# Interface edits in an antibody Fv against a papain-family peptidase domain

The target is a peptidase C1A papain C-terminal domain-containing protein from Euteleostomi.

Target sequence: VAITFCLPNGTCHYNPATRAATCSKFVELPYADEAALKDAVANIGPVSVAIDAKQPSFFLYRSGVYDDPRCTGDTNHAVLAIGYGTLDGKDFWLVKNSWGEYFGDKGYIRMSRNKGNHCGIASYGSYPQI

Starting Fv, numbered sequentially along its heavy (H:) and light (L:) chains: VH: DVQLVESGGGLVQPGGSRKLSCSASGFDFSYFLMHWVRQAPEKGLEWVAYIIPGSSFSYYADTVKGRFTISRDDPKNTLFLQMTSLRSEDTAMYYCVRNSNSGNGYGMDFWGQGTTLTVSS VL: DIVMTQATSSVPVTPGESVSISCRSSKSVRYDDIYNVLYWFLQRPGQSPQLLIYRASNRASGVPDRFSGSGSGTAFTLTISRLEAEDVGVYYCMQLYEHPFTFGAGTKLELK

Structure prediction before any mutation:
């Protein structure tokens, strides 16, 4: 999911017509640290994360908290962690996917949180530095 | 209306290469997981490969792994299958198949009409 | 790999009768305890496959109510009541539960 402009290198401006091939600056979260991810989502805002989205159950998600023991730490899809919570006693990350509003629950999937870095969601979190 | 139109088949010699295309219309192609599925003459269906939206991941049947590459050009609403080291057992009708992105779990909800590849000397 | 078995390869049929087609999987295709990731397709002569039943028991849009699916886990049945001549063709079951995705060999319905 694209952030509206390149924030991390301090030279990034809202003028894409004049942007040369500059490196973006990002804050990388500690590997697989779900507590750090929670802090970032709560205090910074949306965090870019990578997940394992190749399990067939991911394609078919409808509602509830997604928890497939076949999910791995081999991440292959970038999404946005925008919130967190608890549903029916299960902790979750609120994740915005990029497959349109008909995917999952109106374009979102609730992915298991605090269950061993499920699908690798906390492995490679980053957010742009303003 | 949803349309999937495959092209690029035809006669190819063993060991040869061919690139199949699938032109999509009537839906937002960039949101959908796409498959190739093939059917040898007078035989059943065999799943070949899929690619997720955004082209970040693809998965292949063992029978084609290392020889076939699935790809997509989302701005052009086009799915591709690059085939190399073709064998006679690759002779089949090749279908472009949409996987529903709906939470209702429809799966492979729309199939094109197919393009025929014949691998023969 | 999950093997999908359709034990009957061909069934001669007469319009108006009811017919059932079996599909068995070598491994359960039930995800969690919620739904079976099992699908039925019809391929009419000269046509590409079309989706009939998704998640074992739900009719796809536009599919007549004479088609119904049932079963769970490893054993599934497609039933066609009041069969019509247009229902002839090859019926395939397929699983989307785990890689690689696999189809049954098909069951052909043909007029007597």
């Amino acid at each position: 999911v694209a952030i509206t402009f390149c924030l991390p290198n301090g030279t990034c401006h809202y003028n894409p017509a004049t942007r040369a091939a500059t490196c973006s600056k990002f804050v990388e979260l500690p590997y697989a640290d779900e507590a750090a991810l929670k802090d970032a989502v709560a205090n910074i805002g949306p965090v870019s994360v990578a997940i394992d989205a190749k399990q067939p159950s991911f394609f078919l998600y409808r509602s509830g908290v997604y928890d497939d023991p076949r999910c791995t730490g081999d991440t292959n899809h970038a999404v946005l962690a925008i919130g967190y919570g608890t549903l029916d006693g299960k902790d979750f990350w609120l994740v915005k996917n990029s497959w349109g509003e008909y995917f999952g629950d109106k374009g979102y999937i609730r992915m298991s949180r605090n269950k061993g870095n499920h699908c690798g969601i906390a492995s490679y979190g980053s957010y742009p530095q303003i | 209306d949803v349309q999937l139109v495959e092209s690029g088949g035809g006669l190819v010699q063993p060991g040869g290469s061919r690139k199949l295309s699938c032109s999509a219309s009537g839906f937002d192609f960039s949101y959908f997981l796409m498959h190739w599925v093939r059917q040898a003459p007078e035989k059943g269906l065999e799943w070949v490969a899929y690619i997720i939206p955004g082209s970040s991941f693809s998965y292949y049947a063992d029978t084609v792994k290392g020889r076939f590459t699935i790809s997509r050009d989302d701005p052009k609403n086009t799915l591709f299958l690059q085939m190399t080291s073709l064998r006679s057992e690759d002779t089949a009708m090749y279908y472009c198949v949409r996987n529903s992105n709906s939470g209702n779990g429809y799966g492979m909800d729309f199939w094109g009409q197919g393009t025929t590849l014949t691998v023969s000397s | 790999d999950i093997v999908m078995t359709q034990a009957t390869s061909s069934v001669p049929v007469t319009p108006g009768e009811s017919v059932s087609i079996s599909c068995r999987s070598s491994k359960s295709v039930r995800y969690d305890d919620i739904y079976n990731v099992l699908y039925w397709f019809l391929q009419r002569p000269g046509q590409s496959p079309q989706l009939l039943i998704y998640r074992a028991s739900n009719r796809a849009s536009g599919v007549p109510d004479r088609f119904s699916g049932s079963g769970s886990g490893t054993a599934f049945t497609l039933t066609i009541s009041r069969l019509e001549a247009e229902d002839v063709g090859v019926y395939y079951c397929m699983q989307l539960y785990e890689h690689p995705f696999t189809f049954g060999a098909g069951t052909k319905l043909e007029l007597k």

All structures and binding outcomes here are computed predictions, untested by experiment.

## CDR-H3 and the target's F59, L60 and R62

Under the variant combining H:N99L and H:G105N, interaction with the target is predicted to be favoured over the starting design. H:N99 has no stable target contact, whereas leucine rests against F59 and L60 in a helical part of the target (whose residues carry no prefix). H:G105 only grazes L60, and its replacement finds no lasting partner. Nearby, H:N101 meets L60 and trades a hydrogen bond to the W99 backbone for bonds to the backbones of F59 and Y61, while H:I52 loses H77 and L:V37 loses L60. Covering a hydrophobic patch with leucine is a plausible source of the gain, although neither edit is tested alone. Both are carried forward in the best design so far, the incumbent.

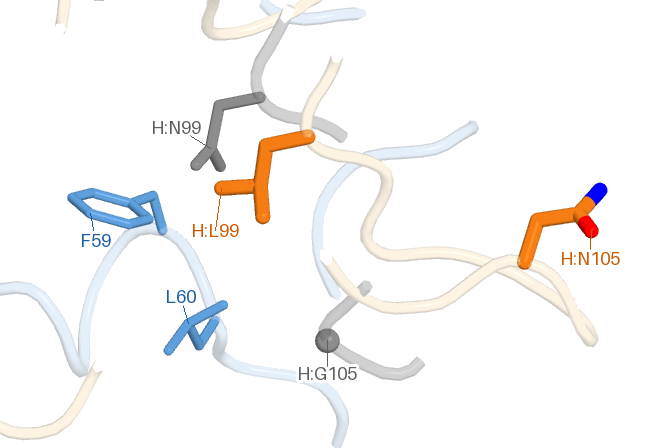
H:N99L and H:G105N beside F59 and L60, with old side chains in gray, new ones in orange and target residues in blue. Each close-up shows one of several predicted models, with close polar atoms joined by dashes; some don't hold up in repeat predictions, and the text doesn't count them.

Following H:Y106L and L:Y35F, the binder is expected to hold the target about as tightly as the incumbent. Leucine lies against R62 as tyrosine does, and L:35 remains at the fringe of L60, although H:L99 loses its contact with L60. Neither tyrosine appears essential here, and the incumbent stands.

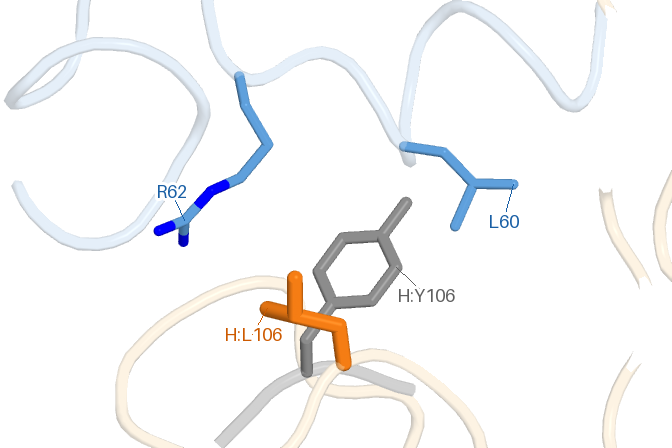
H:Y106L with target residues L60 and R62.

## CDR-H2 and the surface around N76 and W99

Against the target, H:G54E makes for an essentially unchanged binder in the model. Glycine has no steady partner, and glutamate reaches S98 to form a hydrogen bond. The cost of partly desolvating a carboxylate may cancel the value of that bond. The edit is not retained.

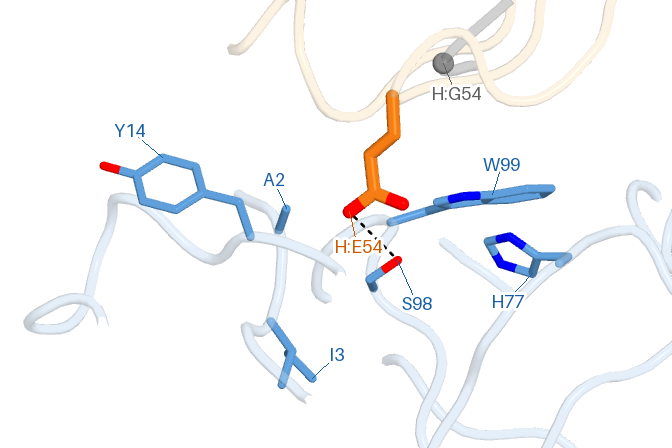
H:G54E with nearby target residues, including H77, S98 and W99.

For H:I52Q, the predicted binding call is an improvement on the incumbent. Isoleucine offers only nonpolar contact with W99. Glutamine preserves this contact and adds hydrogen bonds to N76 and the backbone of A53, while the H:S56 backbone gains a bond to N76. The site probably suits glutamine because its methylene groups can lie along the tryptophan while its amide reaches the polar groups beside it. H:I52Q joins the incumbent.

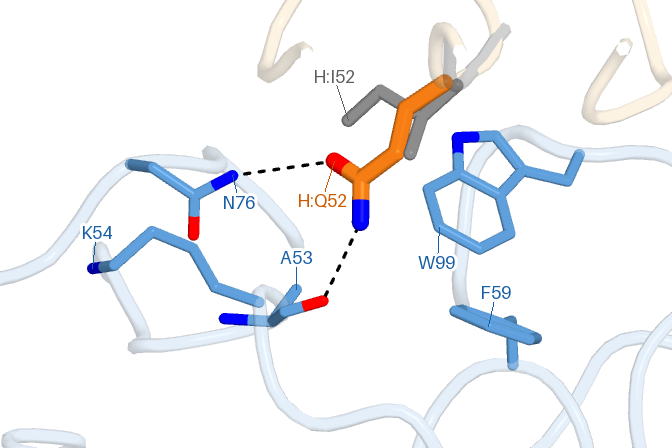
H:I52Q among target residues A53, K54, F59, N76 and W99.

## Aromatic and polar contacts across both chains

The variant pairing H:Y106F with L:Y31F is computed to preserve affinity. H:F106 still leans on R62 but lacks the tyrosine's hydrogen bond to it. In CDR-L1, L:F31 keeps S57 and D68 and also touches Y66. Both hydroxyls therefore seem dispensable, but removing them brings no clear advantage, and neither edit is kept.

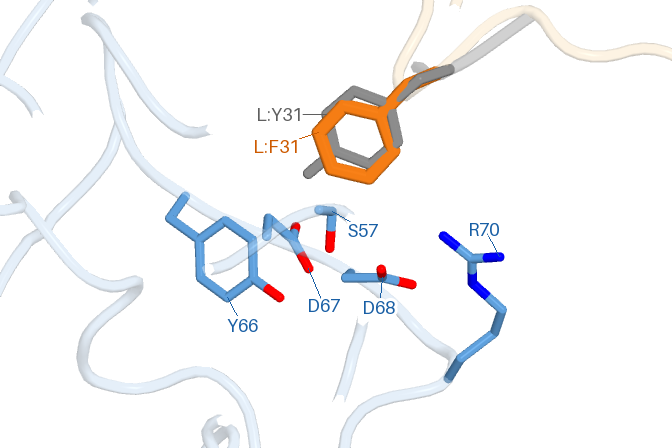
L:Y31F with target residues S57, Y66, D67, D68 and R70.

Once H:G54E is in the sequence, this time alongside H:Q52, predicted affinity is again about the same. Glutamate forms the S98 hydrogen bond that glycine cannot, so the added bond brings no evident benefit in either background. Glycine stays.

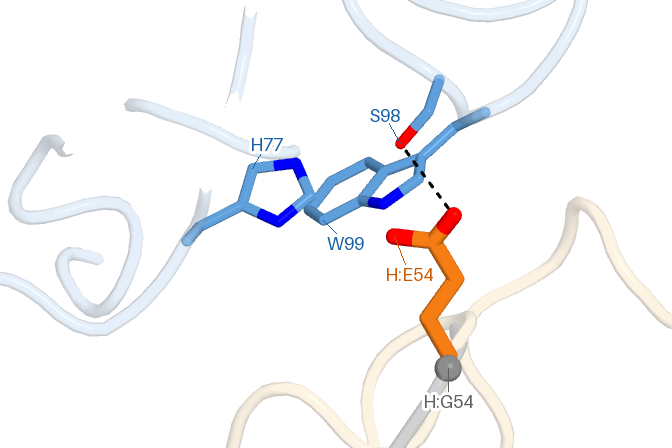
H:G54E beside target residues H77, S98 and W99.

Under the H:L33Y and L:Y35V variant, the modelled interaction is largely unaffected. In CDR-H1, tyrosine keeps the leucine's contact with F59 and extends to W99. Valine at L:35 gives up a marginal contact with L60, which L:V37 now meets. The edits may each be neutral or may offset one another, and the incumbent is unchanged.

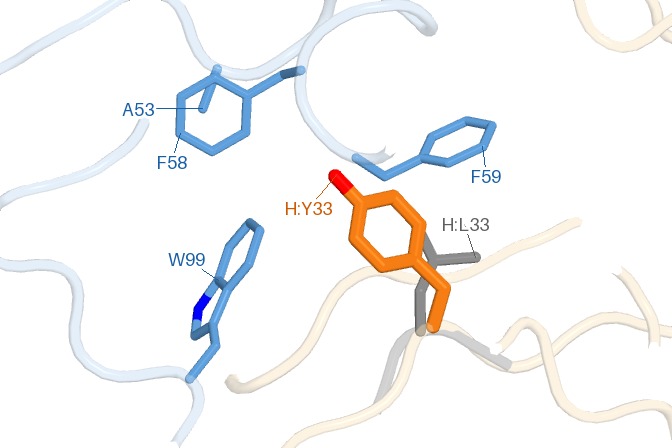
H:L33Y with target residues A53, F58, F59 and W99.

Following L:Y31H and L:F101Y, the Fv is predicted to bind about as tightly as the incumbent. Histidine only brushes S57 and D68, where tyrosine sits firmly. In CDR-L3, L:Y101 retains the phenylalanine's contact with P56 but loses F59, while H:N101 gains contact with R62. The interface apparently tolerates this loosening, though neither edit is adopted.

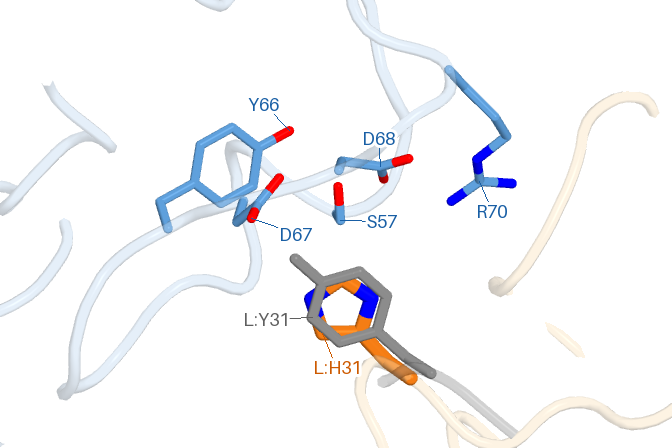
L:Y31H with target residues S57, Y66, D67, D68 and R70.

## The target's loop arginines, R62 and R70

Against the target, H:Y106F alone makes for a binder modelled as equivalent to the incumbent. The ring stays against R62, and the hydrogen bond disappears with the hydroxyl. Because the edit is now isolated, it gives more direct evidence that this bond contributes little. Tyrosine remains.

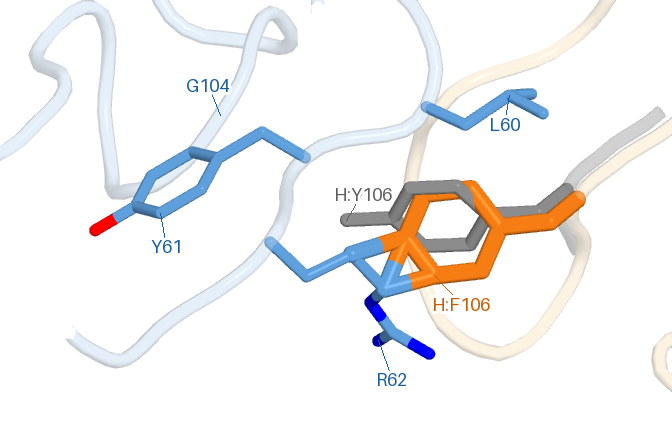
H:Y106F with target residues L60, Y61, R62 and G104.

For H:S102L with L:R55M, the computed binding call is unchanged. Leucine contacts the target's Y102, as serine does. L:R55, in CDR-L2, bonds to the L60 backbone and lies against R62, placing like charges close together; methionine replaces these interactions with nonpolar contact to L60. Meanwhile H:N101 exchanges its bond to the F59 backbone for one to R62, and H:Y106 bonds to the L60 backbone. Relief of repulsion may be balanced by the lost contacts. Both edits are set aside.

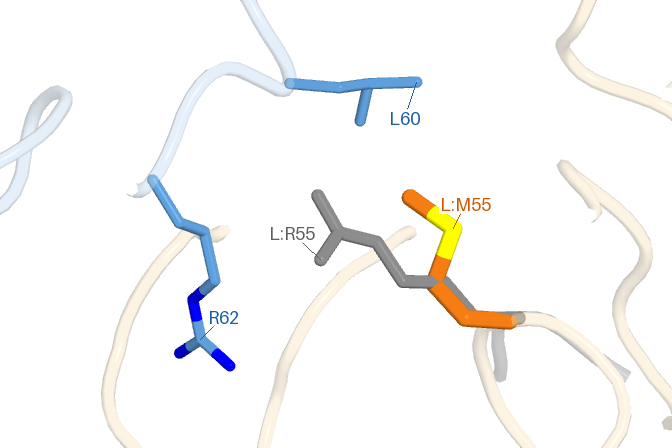
L:R55M beside target residues L60 and R62.

Variant L:Y97S is predicted to be affinity-preserving. Serine loses the ring's packing against R70, but the hydrogen bond to R70 survives because it comes from the binder's backbone. The ring thus seems to add little, and the incumbent stays as it is.

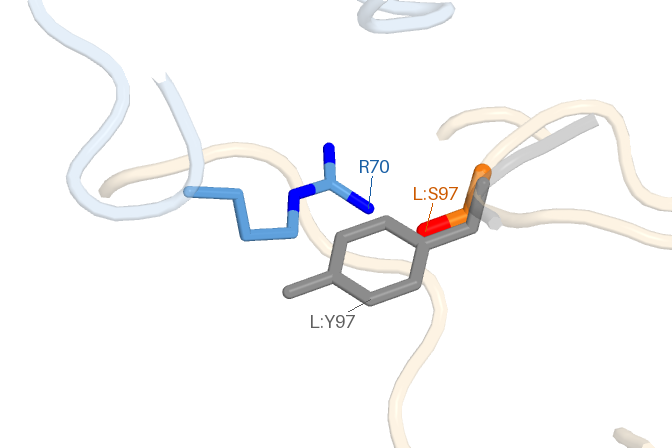
L:Y97S with target residue R70.

## CDR-H1 and its neighbours at W99

Once H:Y31I and H:P53M are in the sequence, predicted affinity is lower than the incumbent's. H:Y31 spans W99 and G100, whereas isoleucine reaches only W99. Methionine at H:53 touches W99, as proline does. The loss could reflect reduced coverage of this target loop, removal of proline's constraint on CDR-H2, or both. The pair is discarded.

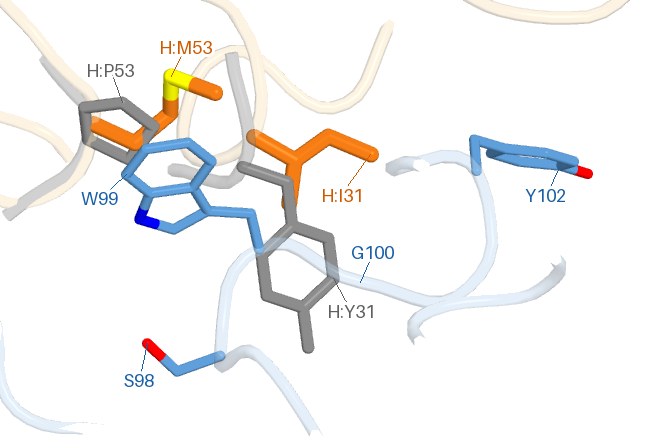
H:Y31I and H:P53M with target residues S98, W99, G100 and Y102.

Under the H:L33W variant, interaction with the target is predicted to be disfavoured. Tryptophan keeps the leucine's contact with F59 and adds W99, so the contacts alone do not explain the decline. Tyrosine reaches the same residues without a net penalty, albeit alongside L:Y35V, which suggests that the bulkier indole may exceed the available space. Leucine is kept.

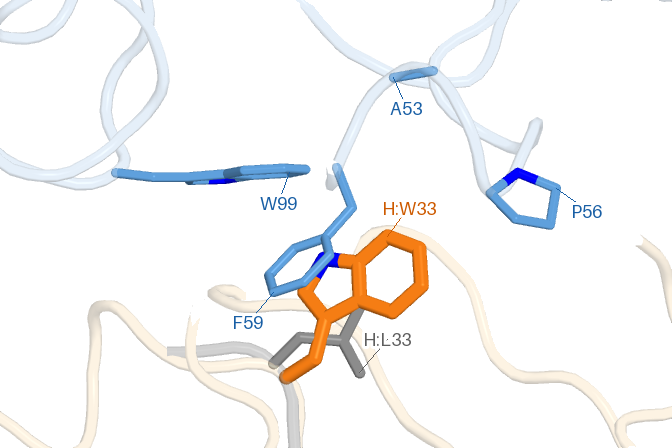
H:L33W among target residues A53, P56, F59 and W99.

## The target loops bearing D68, R70 and Y102

Following L:Y31T and L:Y97D, the Fv is expected to bind less tightly than the incumbent. Aspartate retains the backbone bond to R70 and replaces ring packing with a salt bridge, but threonine loses the tyrosine's hold on S57 and D68. The surroundings also shift: L:R30 forms a salt bridge with D68 while approaching the like-charged R70, L:Y35 meets S57, and L:R55 loses its bond to the L60 backbone. Since variants with phenylalanine or histidine at L:31 hold level, loss of the ring there is a reasonable explanation, although a cost from aspartate cannot be excluded. Neither edit is carried forward.

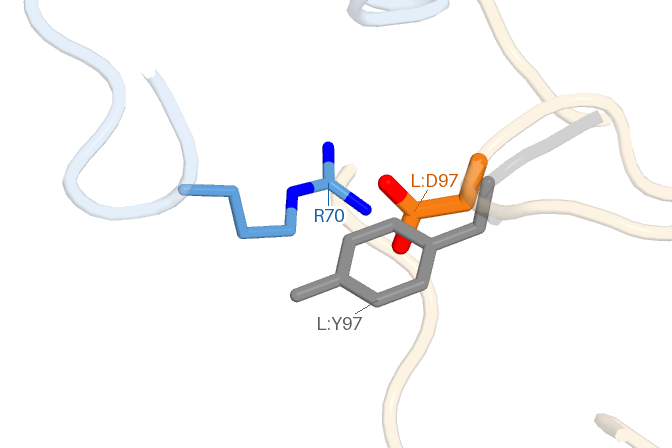
L:Y97D with target residue R70.

Against the target, H:S102A makes for a binder of much the same predicted affinity. Alanine contacts the target's Y102 just as serine does. Taken with the earlier leucine variant, this suggests a permissive position, and serine is left in place.

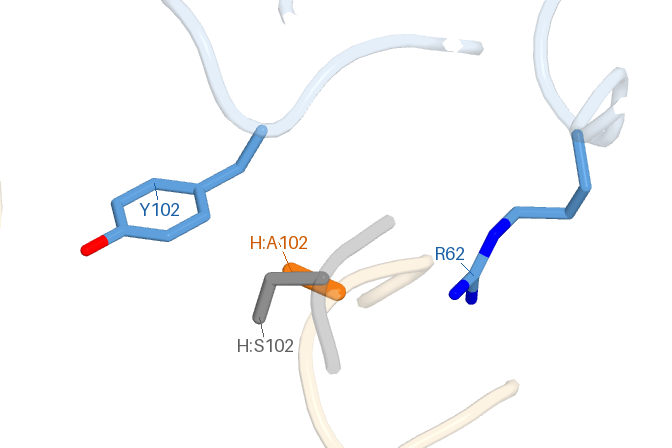
H:S102A with target residues R62 and Y102.

## The interface as a whole

The best design overall carries H:I52Q, H:N99L and H:G105N with the original light chain. It is predicted to bind better than the starting Fv, and its interface is modelled with confidence.

Final sequence: VH: DVQLVESGGGLVQPGGSRKLSCSASGFDFSYFLMHWVRQAPEKGLEWVAYIQPGSSFSYYADTVKGRFTISRDDPKNTLFLQMTSLRSEDTAMYYCVRLSNSGNNYGMDFWGQGTTLTVSS VL: DIVMTQATSSVPVTPGESVSISCRSSKSVRYDDIYNVLYWFLQRPGQSPQLLIYRASNRASGVPDRFSGSGSGTAFTLTISRLEAEDVGVYYCMQLYEHPFTFGAGTKLELK

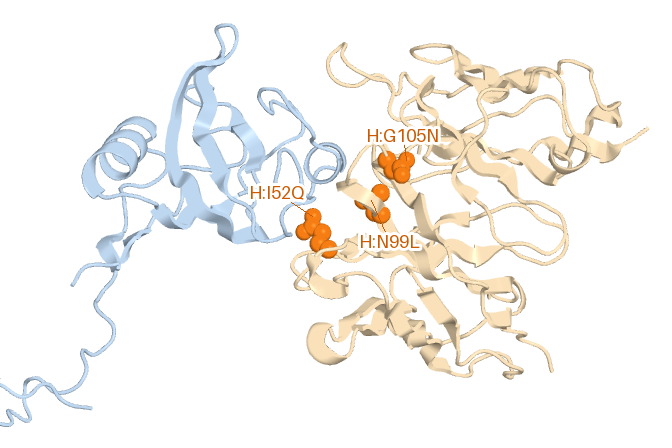
The final complex, with the target in pale blue, the binder in pale orange and the side chains that differ from the start as orange spheres.

The predictions favour hydrophobic cover for the target's P56, F59 and L60, supplied by leucines at H:33 and H:99 and by L:F101; the evidence for H:L99 comes only together with H:N105. At H:52 they favour glutamine, which combines packing against W99 with hydrogen bonds to A53 and N76. They also support keeping H:Y31 and H:P53 against W99 and an aromatic ring at L:31 near S57 and D68, although these preferences rest on paired edits.

The models are more permissive at H:102 and H:106, and show no net reward for an extra hydrogen bond from H:54 to S98. They disfavour tryptophan at H:33, the H:Y31I and H:P53M pair, and the L:Y31T and L:Y97D pair despite its new salt bridges. On this target, the predictions favour well-fitted nonpolar contact, with hydrogen bonds from a neutral side chain beside it, over added bulk or charge.